Reading a minibinder interface on a DUF309 protein

A tryptophan is the most distinctive residue of this site on the DUF309 domain-containing protein from a Marinimicrobia bacterium. It sits on a helix rich in glutamates, so a binder meets a broad aromatic ring close to a strip of negative charge. We follow a 92-residue minibinder as substitutions are made in the template, meaning the best design so far. Nothing here is measured experimentally: structures and binding effects alike are computational predictions.

The target sequence is: MLTNEEKVNHLFEAGRRLFNSGEYFDAHEEWEEMWSEFNLPDRLFVQGLIQVTVSLYHLLTGNLKGSRNLMGRAIDKLTRRGPNGGRWNPSQRGINSTTFIEEIERCAKEINRIDNPADFNWNLVPRLQSAEKNREEEQL

The starting binder sequence is: QRSAGARRRFLEEALRFLRRYVSEEEFREILRFLERFRRRSGDDDDDDEVEAILYLFLLSYVMETGNVSPEYREFRRRFRRRRRRRRRRRRQ

Modelled complex:
């Protein structure tokens, strides 16, 4: 029998794996369950990740306007709603969140620039990488 | 199973939820997009994809309000069950 924390961690990792595989619909389902069914201390961070994912799915279906709207809302949560002056922990939930957010911002600029969803450069979409273990600088 | 009638009822319910969260202009824009999407396919099998797209429109607006009502949660559970059953059938 899993604790709530173990269930949450399982859902987060399942969503991460699916996101990194380009399975955006399935990824959002894992993270949506996490977001809606549990009391999360970083609820807005998870919501931001869901909105990135759903934005990318809308882009796949040809909905450029919906993609732009959601990506803008996601970036607000990921860059302005964190507890450290709007920022989230660089290793939030064990991912390299700083790099991911920077790359998603570039992705958002492309989504805003193009006139046709078919012109989107999918190589811009980052992976959710594990946090780098070389945080020796923080270890004094 | 009689999936055609169940699909129509499900889509009508999703649209009813959506009307709660969007302006009339936004609602018309969503309907125009879904119509364009269906024209590109011309295939009835794309109705599963239309259902998914409509669900994701709804999710987008529900998340912004923070209003995750018991009614919406029940709707979401039914959607997920429908999606799992369809995926199972395609694999046999």
């Amino acid at each position: 029998m899993l604790t709530n924390e173990e269930k949450v961690n399982h859902l987060f990792e399942a969503g991460r794996r699916l996101f990194n595989s380009g399975e955006y619909f399935d990824a959002h389902e894992e993270w949506e369950e996490m977001w809606s069914e549990f009391n999360l201390p970083d609820r807005l961070f998870v919501q931001g990740l869901i909105q990135v994912t759903v934005s990318l799915y809308h882009l796949l279906t040809g909905n450029l306007k919906g993609s732009r709207n959601l990506m803008g809302r996601a970036i607000d949560k990921l860059t302005r709603r964190g507890p450290n002056g709007g920022r989230w922990n660089p290793s939030q939930r064990g991912i390299n969140s700083t790099t991911f957010i920077e790359e998603i911002e570039r992705c958002a600029k492309e989504i805003n620039r193009i006139d046709n969803p078919a012109d989107f450069n999918w190589n811009l979409v980052p992976r959710l990488q594990s946090a780098e273990k070389n945080r020796e600088e923080e270890q004094l | 199973q009689r999936s055609a009638g169940a699909r129509r009822r499900f889509l009508e319910e999703a649209l009813r939820f959506l009307r709660r969260y969007v302006s009339e202009e936004e609602f018309r824009e969503i309907l125009r997009f879904l119509e364009r999407f269906r024209r590109r396919s011309g295939d009835d099998d794309d109705d599963d994809e239309v259902e998914a797209i409509l669900y994701l429109f709804l999710l987008s607006y529900v998340m912004e309000t923070g209003n995750v009502s018991p009614e919406y949660r029940e709707f979401r559970r039914r959607f997920r069950r429908r999606r799992r059953r369809r995926r199972r059938r395609r694999r046999q």

Helix 3 of the binder lies across the middle of the site, from target F25 and Y57 to the tryptophan, W35. Helix 4 offers arginines to the acidic strip, and helix 2 rests against the target loop containing G62 and N63. Substitutions always refer to the binder.

We begin with E64→K in helix 3 and F79→L in helix 4. Binder E64 hydrogen bonds to target Q51 and forms salt bridges with target R73 and K77, while F79 rests on target F25. With both installed, the design is predicted to be an inferior binder, and the template stays. The mutant cannot be placed reliably on the target, so its contacts are unknown. A lysine facing basic residues is a plausible cause, but the loss of the ring at 79 may also matter.

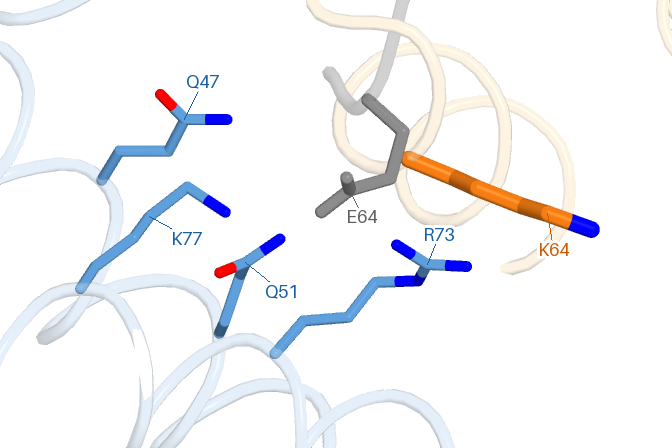
E64→K is shown beside target Q47, Q51, R73 and K77, with the old side chain gray, the new one orange and target residues blue. Here and below, any dashes link polar atoms that lie close in one sampled model; the description keeps to bonds found in a majority of the models.

The next mutant combines A52→I in helix 3 with R83→I in helix 4. Both original residues touch target F25. The computed outcome is essentially no change, and neither is kept. Each isoleucine still meets F25, and I52 also reaches target Y57, while binder F37 loses contact with target T61. The gains and losses may simply offset each other.

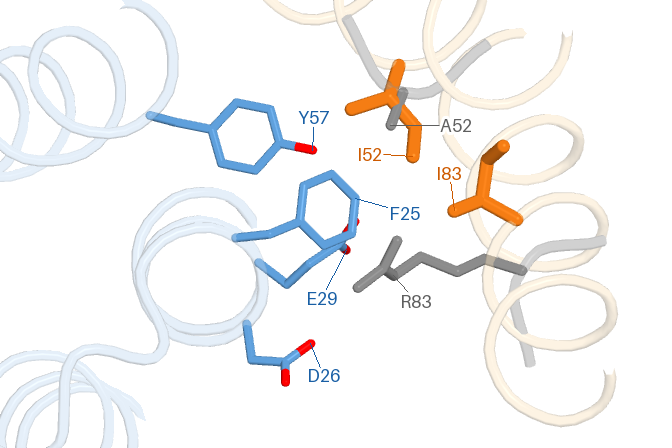
A52→I and R83→I are shown with target F25, D26, E29 and Y57.

In helix 2, E29→L replaces a salt bridge partner of target K65, and F33→V replaces a ring lying against target G62 and N63. If the binder takes on both, its engagement is expected to be preserved, and the template is unchanged. L29 has no lasting contact, and V33 only grazes N63. In the starting design, these helix 2 contacts appear dispensable.

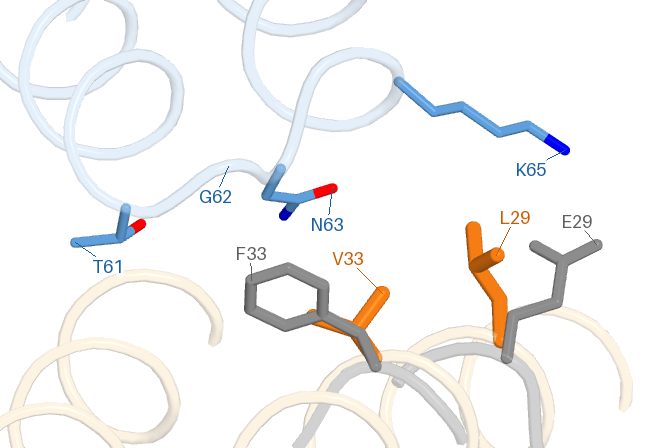
F33→V and E29→L are shown with target T61, G62, N63 and K65.

M63→Y changes a helix 3 residue that nestles among target W35, Q47 and I50 and makes a backbone hydrogen bond to Q47. The prediction is unfavorable, so methionine stays. No dependable bound arrangement emerges for the mutant. A reasonable inference is that a flexible methionine fits a space that a rigid, wider tyrosine cannot.

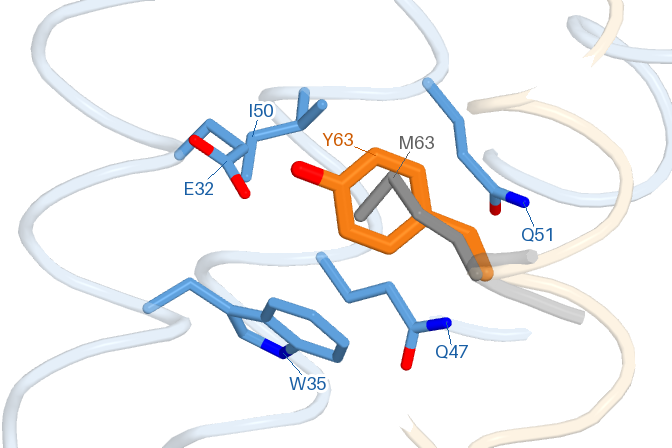
M63→Y is shown among target E32, W35, Q47, I50 and Q51.

Now consider A52→M with L56→A, a turn apart on helix 3. A52 touches target F25, and L56 lies against target F25, H28, V54 and Y57. Introduced together, they are a large improvement for predicted binding, and this mutant becomes the template. M52 spans F25 and Y57, while A56 keeps Y57 and makes a backbone hydrogen bond to target H58. Binder I53 now reaches Y57 too, and binder Y55 meets F25 and H28. Removing bulk at 56 may let the helix settle as methionine fills space nearby, although neither substitution can be credited alone.

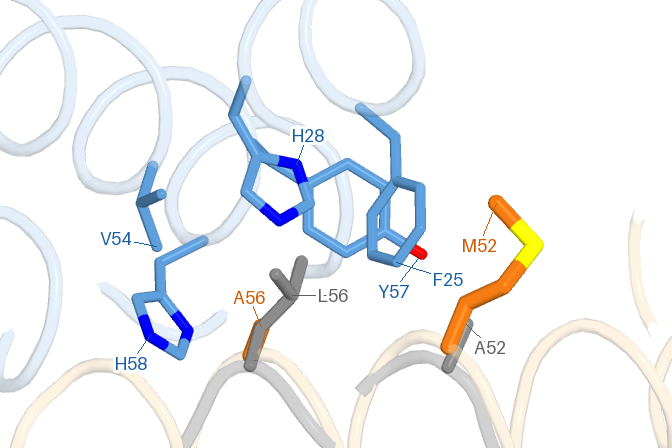
L56→A and A52→M are shown with target F25, H28, V54, Y57 and H58.

On this template we examine F33→W with R80→Y. F33 now covers target T61 as well as G62 and N63, and R80, in helix 4, forms salt bridges with target E30 and E33. With the pair installed, the binder is predicted to be far inferior, and both are dropped. W33 touches the same residues, but Y80 merely rests on target E29. Hydrogen bonds also disappear from binder Y55 and Y72 to target E32, and from binder S60 to target H58. Lost charge pairing is a likely contributor, and the larger ring at 33 could be another.

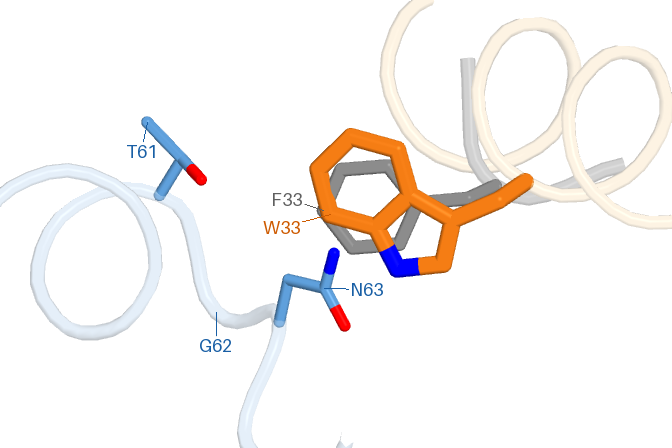
F33→W is shown against target T61, G62 and N63.

M52→L alters the residue spanning target F25 and Y57, and its companion R77→M alters a helix 4 arginine paired with target E37. The modelled outcome is a large loss, so the template stands. L52 retains both aromatic partners, but binder I53 slips off Y57, binder R76 leaves target E33, and M77 finds no stable partner. The missing salt bridge, the branched shape of leucine, or both could be responsible.

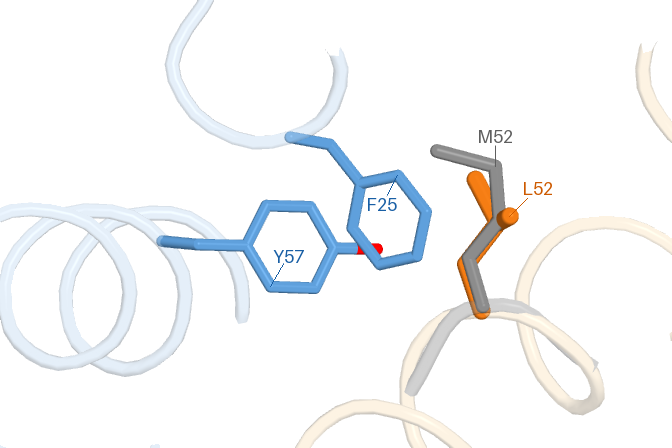
M52→L is shown with target F25 and Y57.

F33→L, made alone, changes the ring covering target T61, G62 and N63. If the binder takes it on, engagement is expected to be severely impaired, and it is not kept. L33 reaches only N63, and binder I53 loses target Y57, although binder R80 gains a hydrogen bond to the backbone of target E29. Recall that valine is tolerated here in the starting design, alongside E29→L. The ring may matter more now that it also reaches T61, a reminder that tolerance in one template need not carry into another.

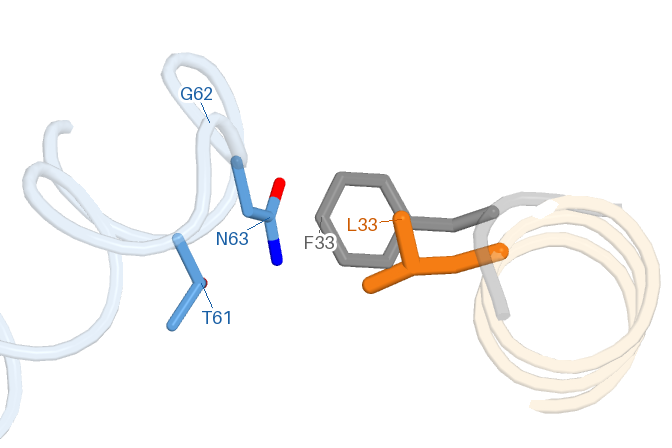
F33→L is shown beside target T61, G62 and N63.

L59→Q puts an amide in place of a helix 3 leucine that lies against target H28 and E32. The computed effect is unfavorable, and leucine stays. Q59 has the same neighbors, yet binder F57, S60 and R77 lose their respective interactions with target N63, H58 and E37. A polar group is probably costly to shield from water here and may shift the helix.

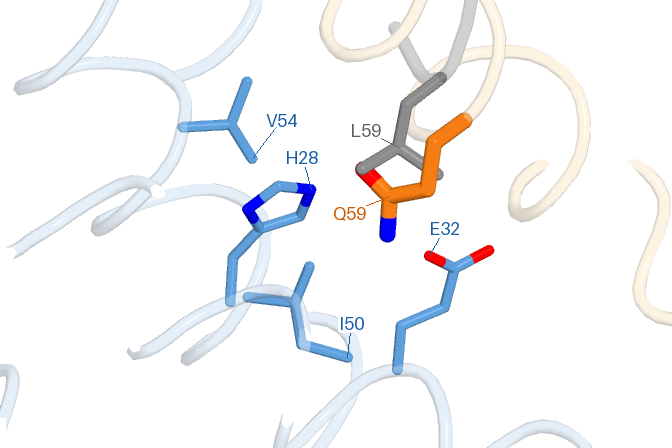
L59→Q is shown with target H28, E32, I50 and V54.

Next come V68→L, in the loop after helix 3, and R76→F, in helix 4. V68 touches target W35, and R76 lies along target E32 and E33 without forming a salt bridge in this template. Introduced into the binder, the pair is an improvement for predicted binding, and both enter the template. L68 reaches target S36 as well as W35, and F76 rests on E32. Binder R80 trades its salt bridge with target E30 for bridges with E32 and E37, binder R73 settles against E37, and binder Y72 loses its hydrogen bond to E32. Fuller nonpolar packing and rearranged charge pairs may share the credit.

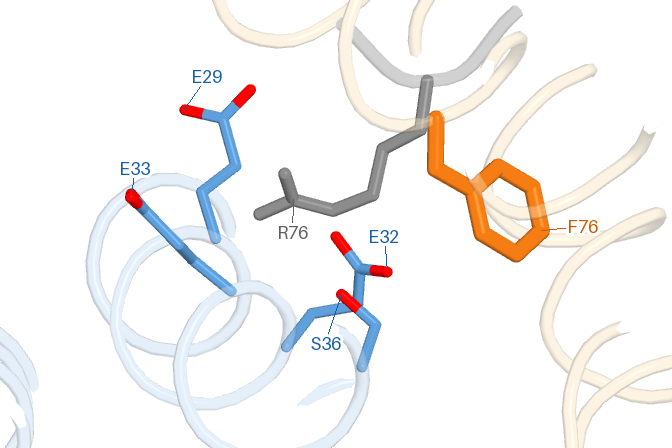
R76→F is shown with target E29, E32, E33 and S36.

Another mutant joins F33→H, at the ring over target T61, G62 and N63, with R73→W. Binder R73, in helix 4, hydrogen bonds to the backbone of target S36 and touches target E37. With these installed, the design is predicted to be a much poorer binder, and it is set aside. H33 misses T61. W73 lies on target W35 and S36 without the hydrogen bond, and binder L68 loses S36. New contacts from binder E29 to target K65 and from binder E49 to target Y57 apparently do not compensate. Either the more polar ring at 33 or the uncharged bulk at 73 could explain the loss.

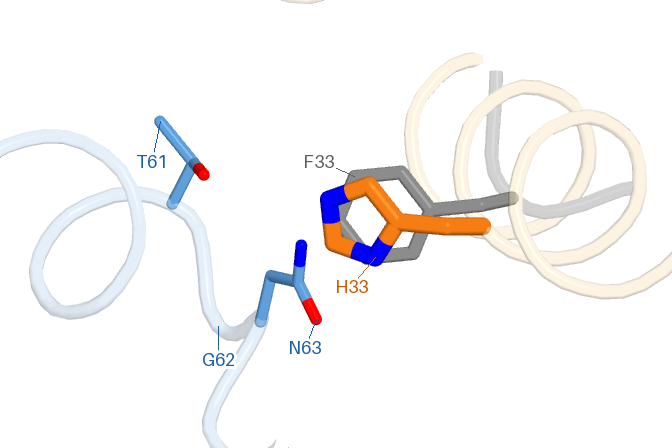
F33→H is shown next to target T61, G62 and N63.

A56→S adds a hydroxyl to the residue touching target Y57, and R77→V replaces an arginine paired with target E37. The predicted outcome for engagement is a loss, so neither is carried forward. S56 still meets Y57, whereas V77 hardly reaches E37. Both mutants lacking R77 fare worse, which suggests that its salt bridge is useful, though each carries a second substitution.

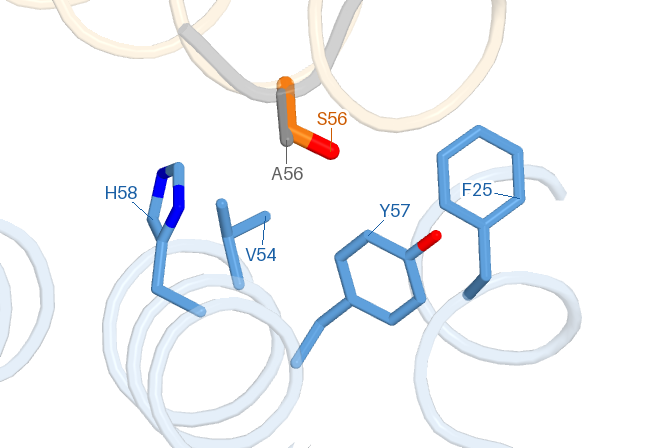
A56→S is shown with target F25, V54, Y57 and H58.

Farther along helix 4, R87→K changes a residue that forms salt bridges with target D26 and E29. If the binder takes on lysine, its modelled engagement is preserved, and the template keeps arginine. K87 makes the same bridges, while binder Y72 gains contact with target E32 and binder F76 with target E33. Positive charge in either form seems to serve here.

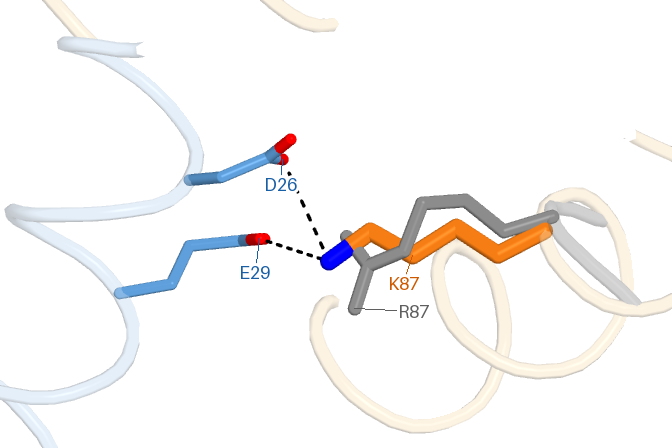
R87→K is shown with target D26 and E29.

G66→W replaces a loop glycine whose backbone hydrogen bonds to target R43. The prediction is no appreciable effect, and glycine stays. W66 rests against target W35 in place of that hydrogen bond, so one interaction may be traded for another of similar worth.

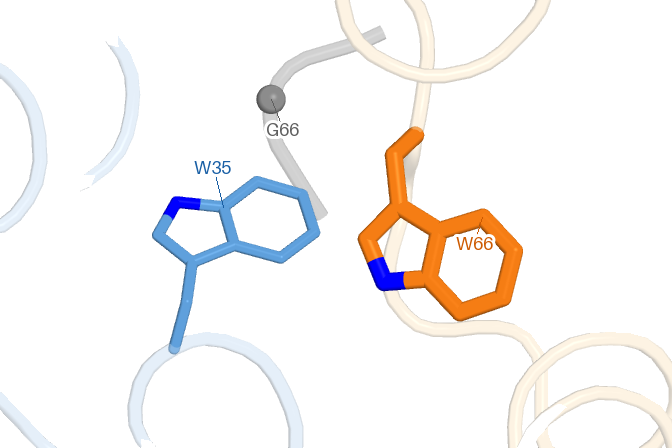
G66→W is shown beside target W35, with the old binder laid onto the new pose.

Back in helix 3, Y55→N shortens a residue that touches target F25 and H28 and hydrogen bonds to target E32. Introduced into this binder, it is an improvement for computed binding and joins the template. N55 keeps only F25, and binder R87 loses its salt bridge to target E29. The contacts do not explain this gain.

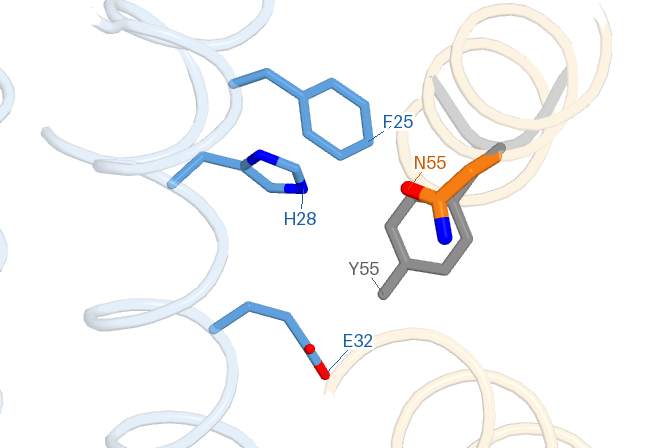
Y55→N is shown with target F25, H28 and E32.

Take F37→W together with R73→K. F37, in helix 2, touches target T61, and binder R73 engages the backbone of target S36 and lies against target E37. With both installed, the design is predicted to be an equivalent binder, and neither is adopted. K73 reproduces the arginine's contacts, which suggests a conservative exchange. W37 adds a hydrogen bond to the T61 backbone, and binder E29 pairs with target K65, without evident net benefit.

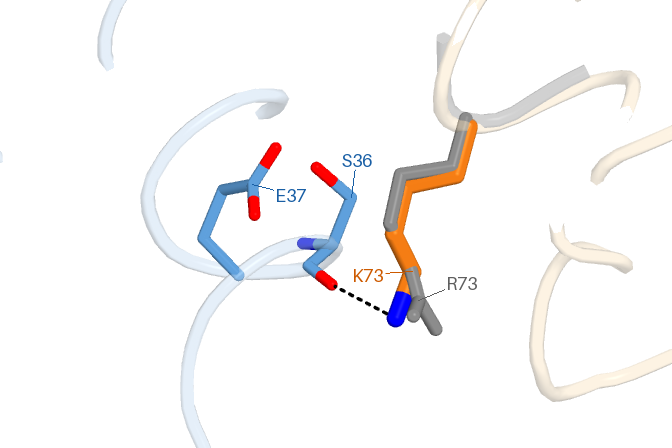
R73→K is shown with target S36 and E37.

S60→T adds a methyl group to a helix 3 serine that hydrogen bonds to target H58 and touches target L70. The computed outcome is a loss, and serine stays. T60 keeps both interactions, and binder E29 gains a salt bridge with target K65, so the contacts offer no clear cause. Threonine's branching may crowd the site or suit the helix less well.

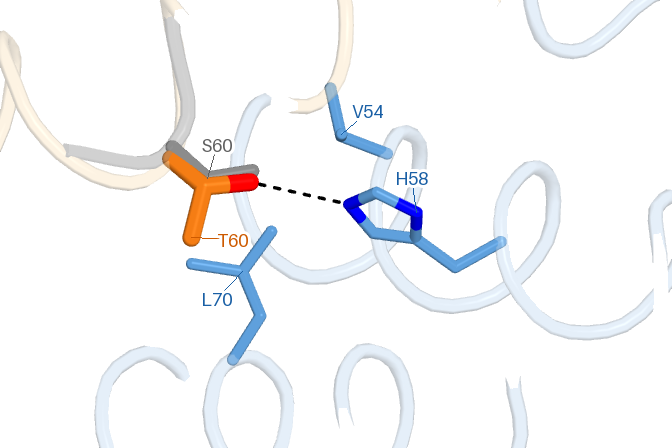
S60→T is shown with target V54, H58 and L70.

G5→R changes a helix 1 residue that has no persistent contact with the target. If the binder takes it on, engagement is expected to be preserved, and the template is left alone. R5 also finds no partner, presumably because it lies away from the interface.

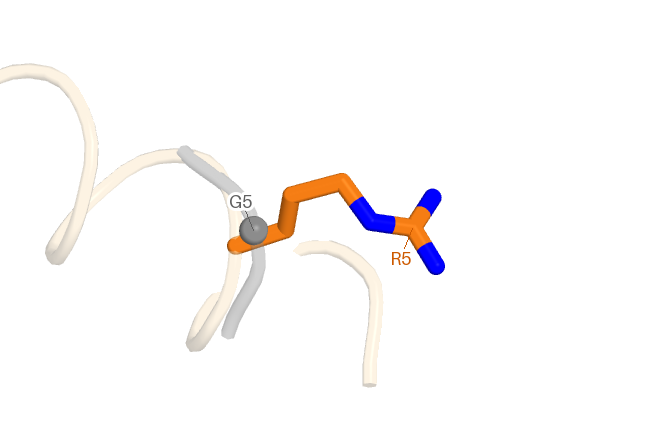
G5→R is shown with no target residue near enough to be drawn.

The best design overall carries A52→M, Y55→N, L56→A, V68→L and R76→F. It is predicted to bind far better than the starting design, and its interface is modelled with confidence.

Its sequence is: QRSAGARRRFLEEALRFLRRYVSEEEFREILRFLERFRRRSGDDDDDDEVEMILNAFLLSYVMETGNLSPEYREFFRRFRRRRRRRRRRRRQ

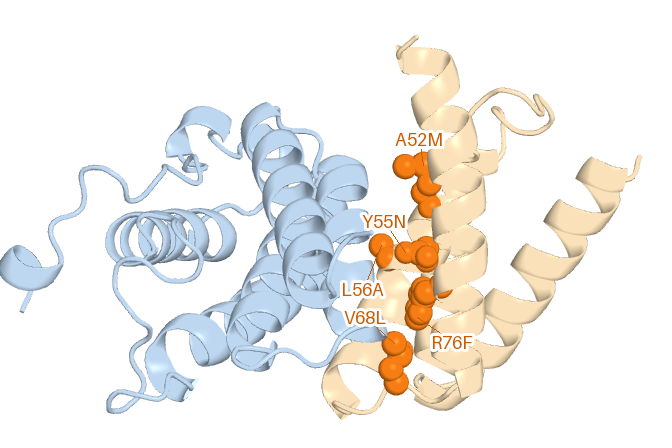
The whole final complex is shown with the target pale blue, the binder pale orange and side chains that differ from the start as orange spheres.

What, then, does this target want? The predictions favor a central helix that mixes long, flexible side chains with small ones: methionine at 52 across target F25 and Y57, methionine at 63 beside target W35, and alanine at 56 and serine at 60 near target H58. They prefer asparagine to tyrosine at 55 and leucine to glutamine at 59, and they retain glutamate at 64, facing target Q51 and R73.

On the flanks, the predictions favor phenylalanine at 33 over target T61, G62 and N63, and the combination of leucine at 68 with phenylalanine at 76. Positive side chains at binder positions 73, 77, 80, 83, 84 and 87 line the acidic strip, with lysine tolerated at 73 and 87. They argue against added bulk at 60 or 63 and against replacing F33 in the improved interface. Less certainly, because the evidence comes from paired substitutions, they also argue against reversing the charge at 64 or removing it at 73, 77 or 80.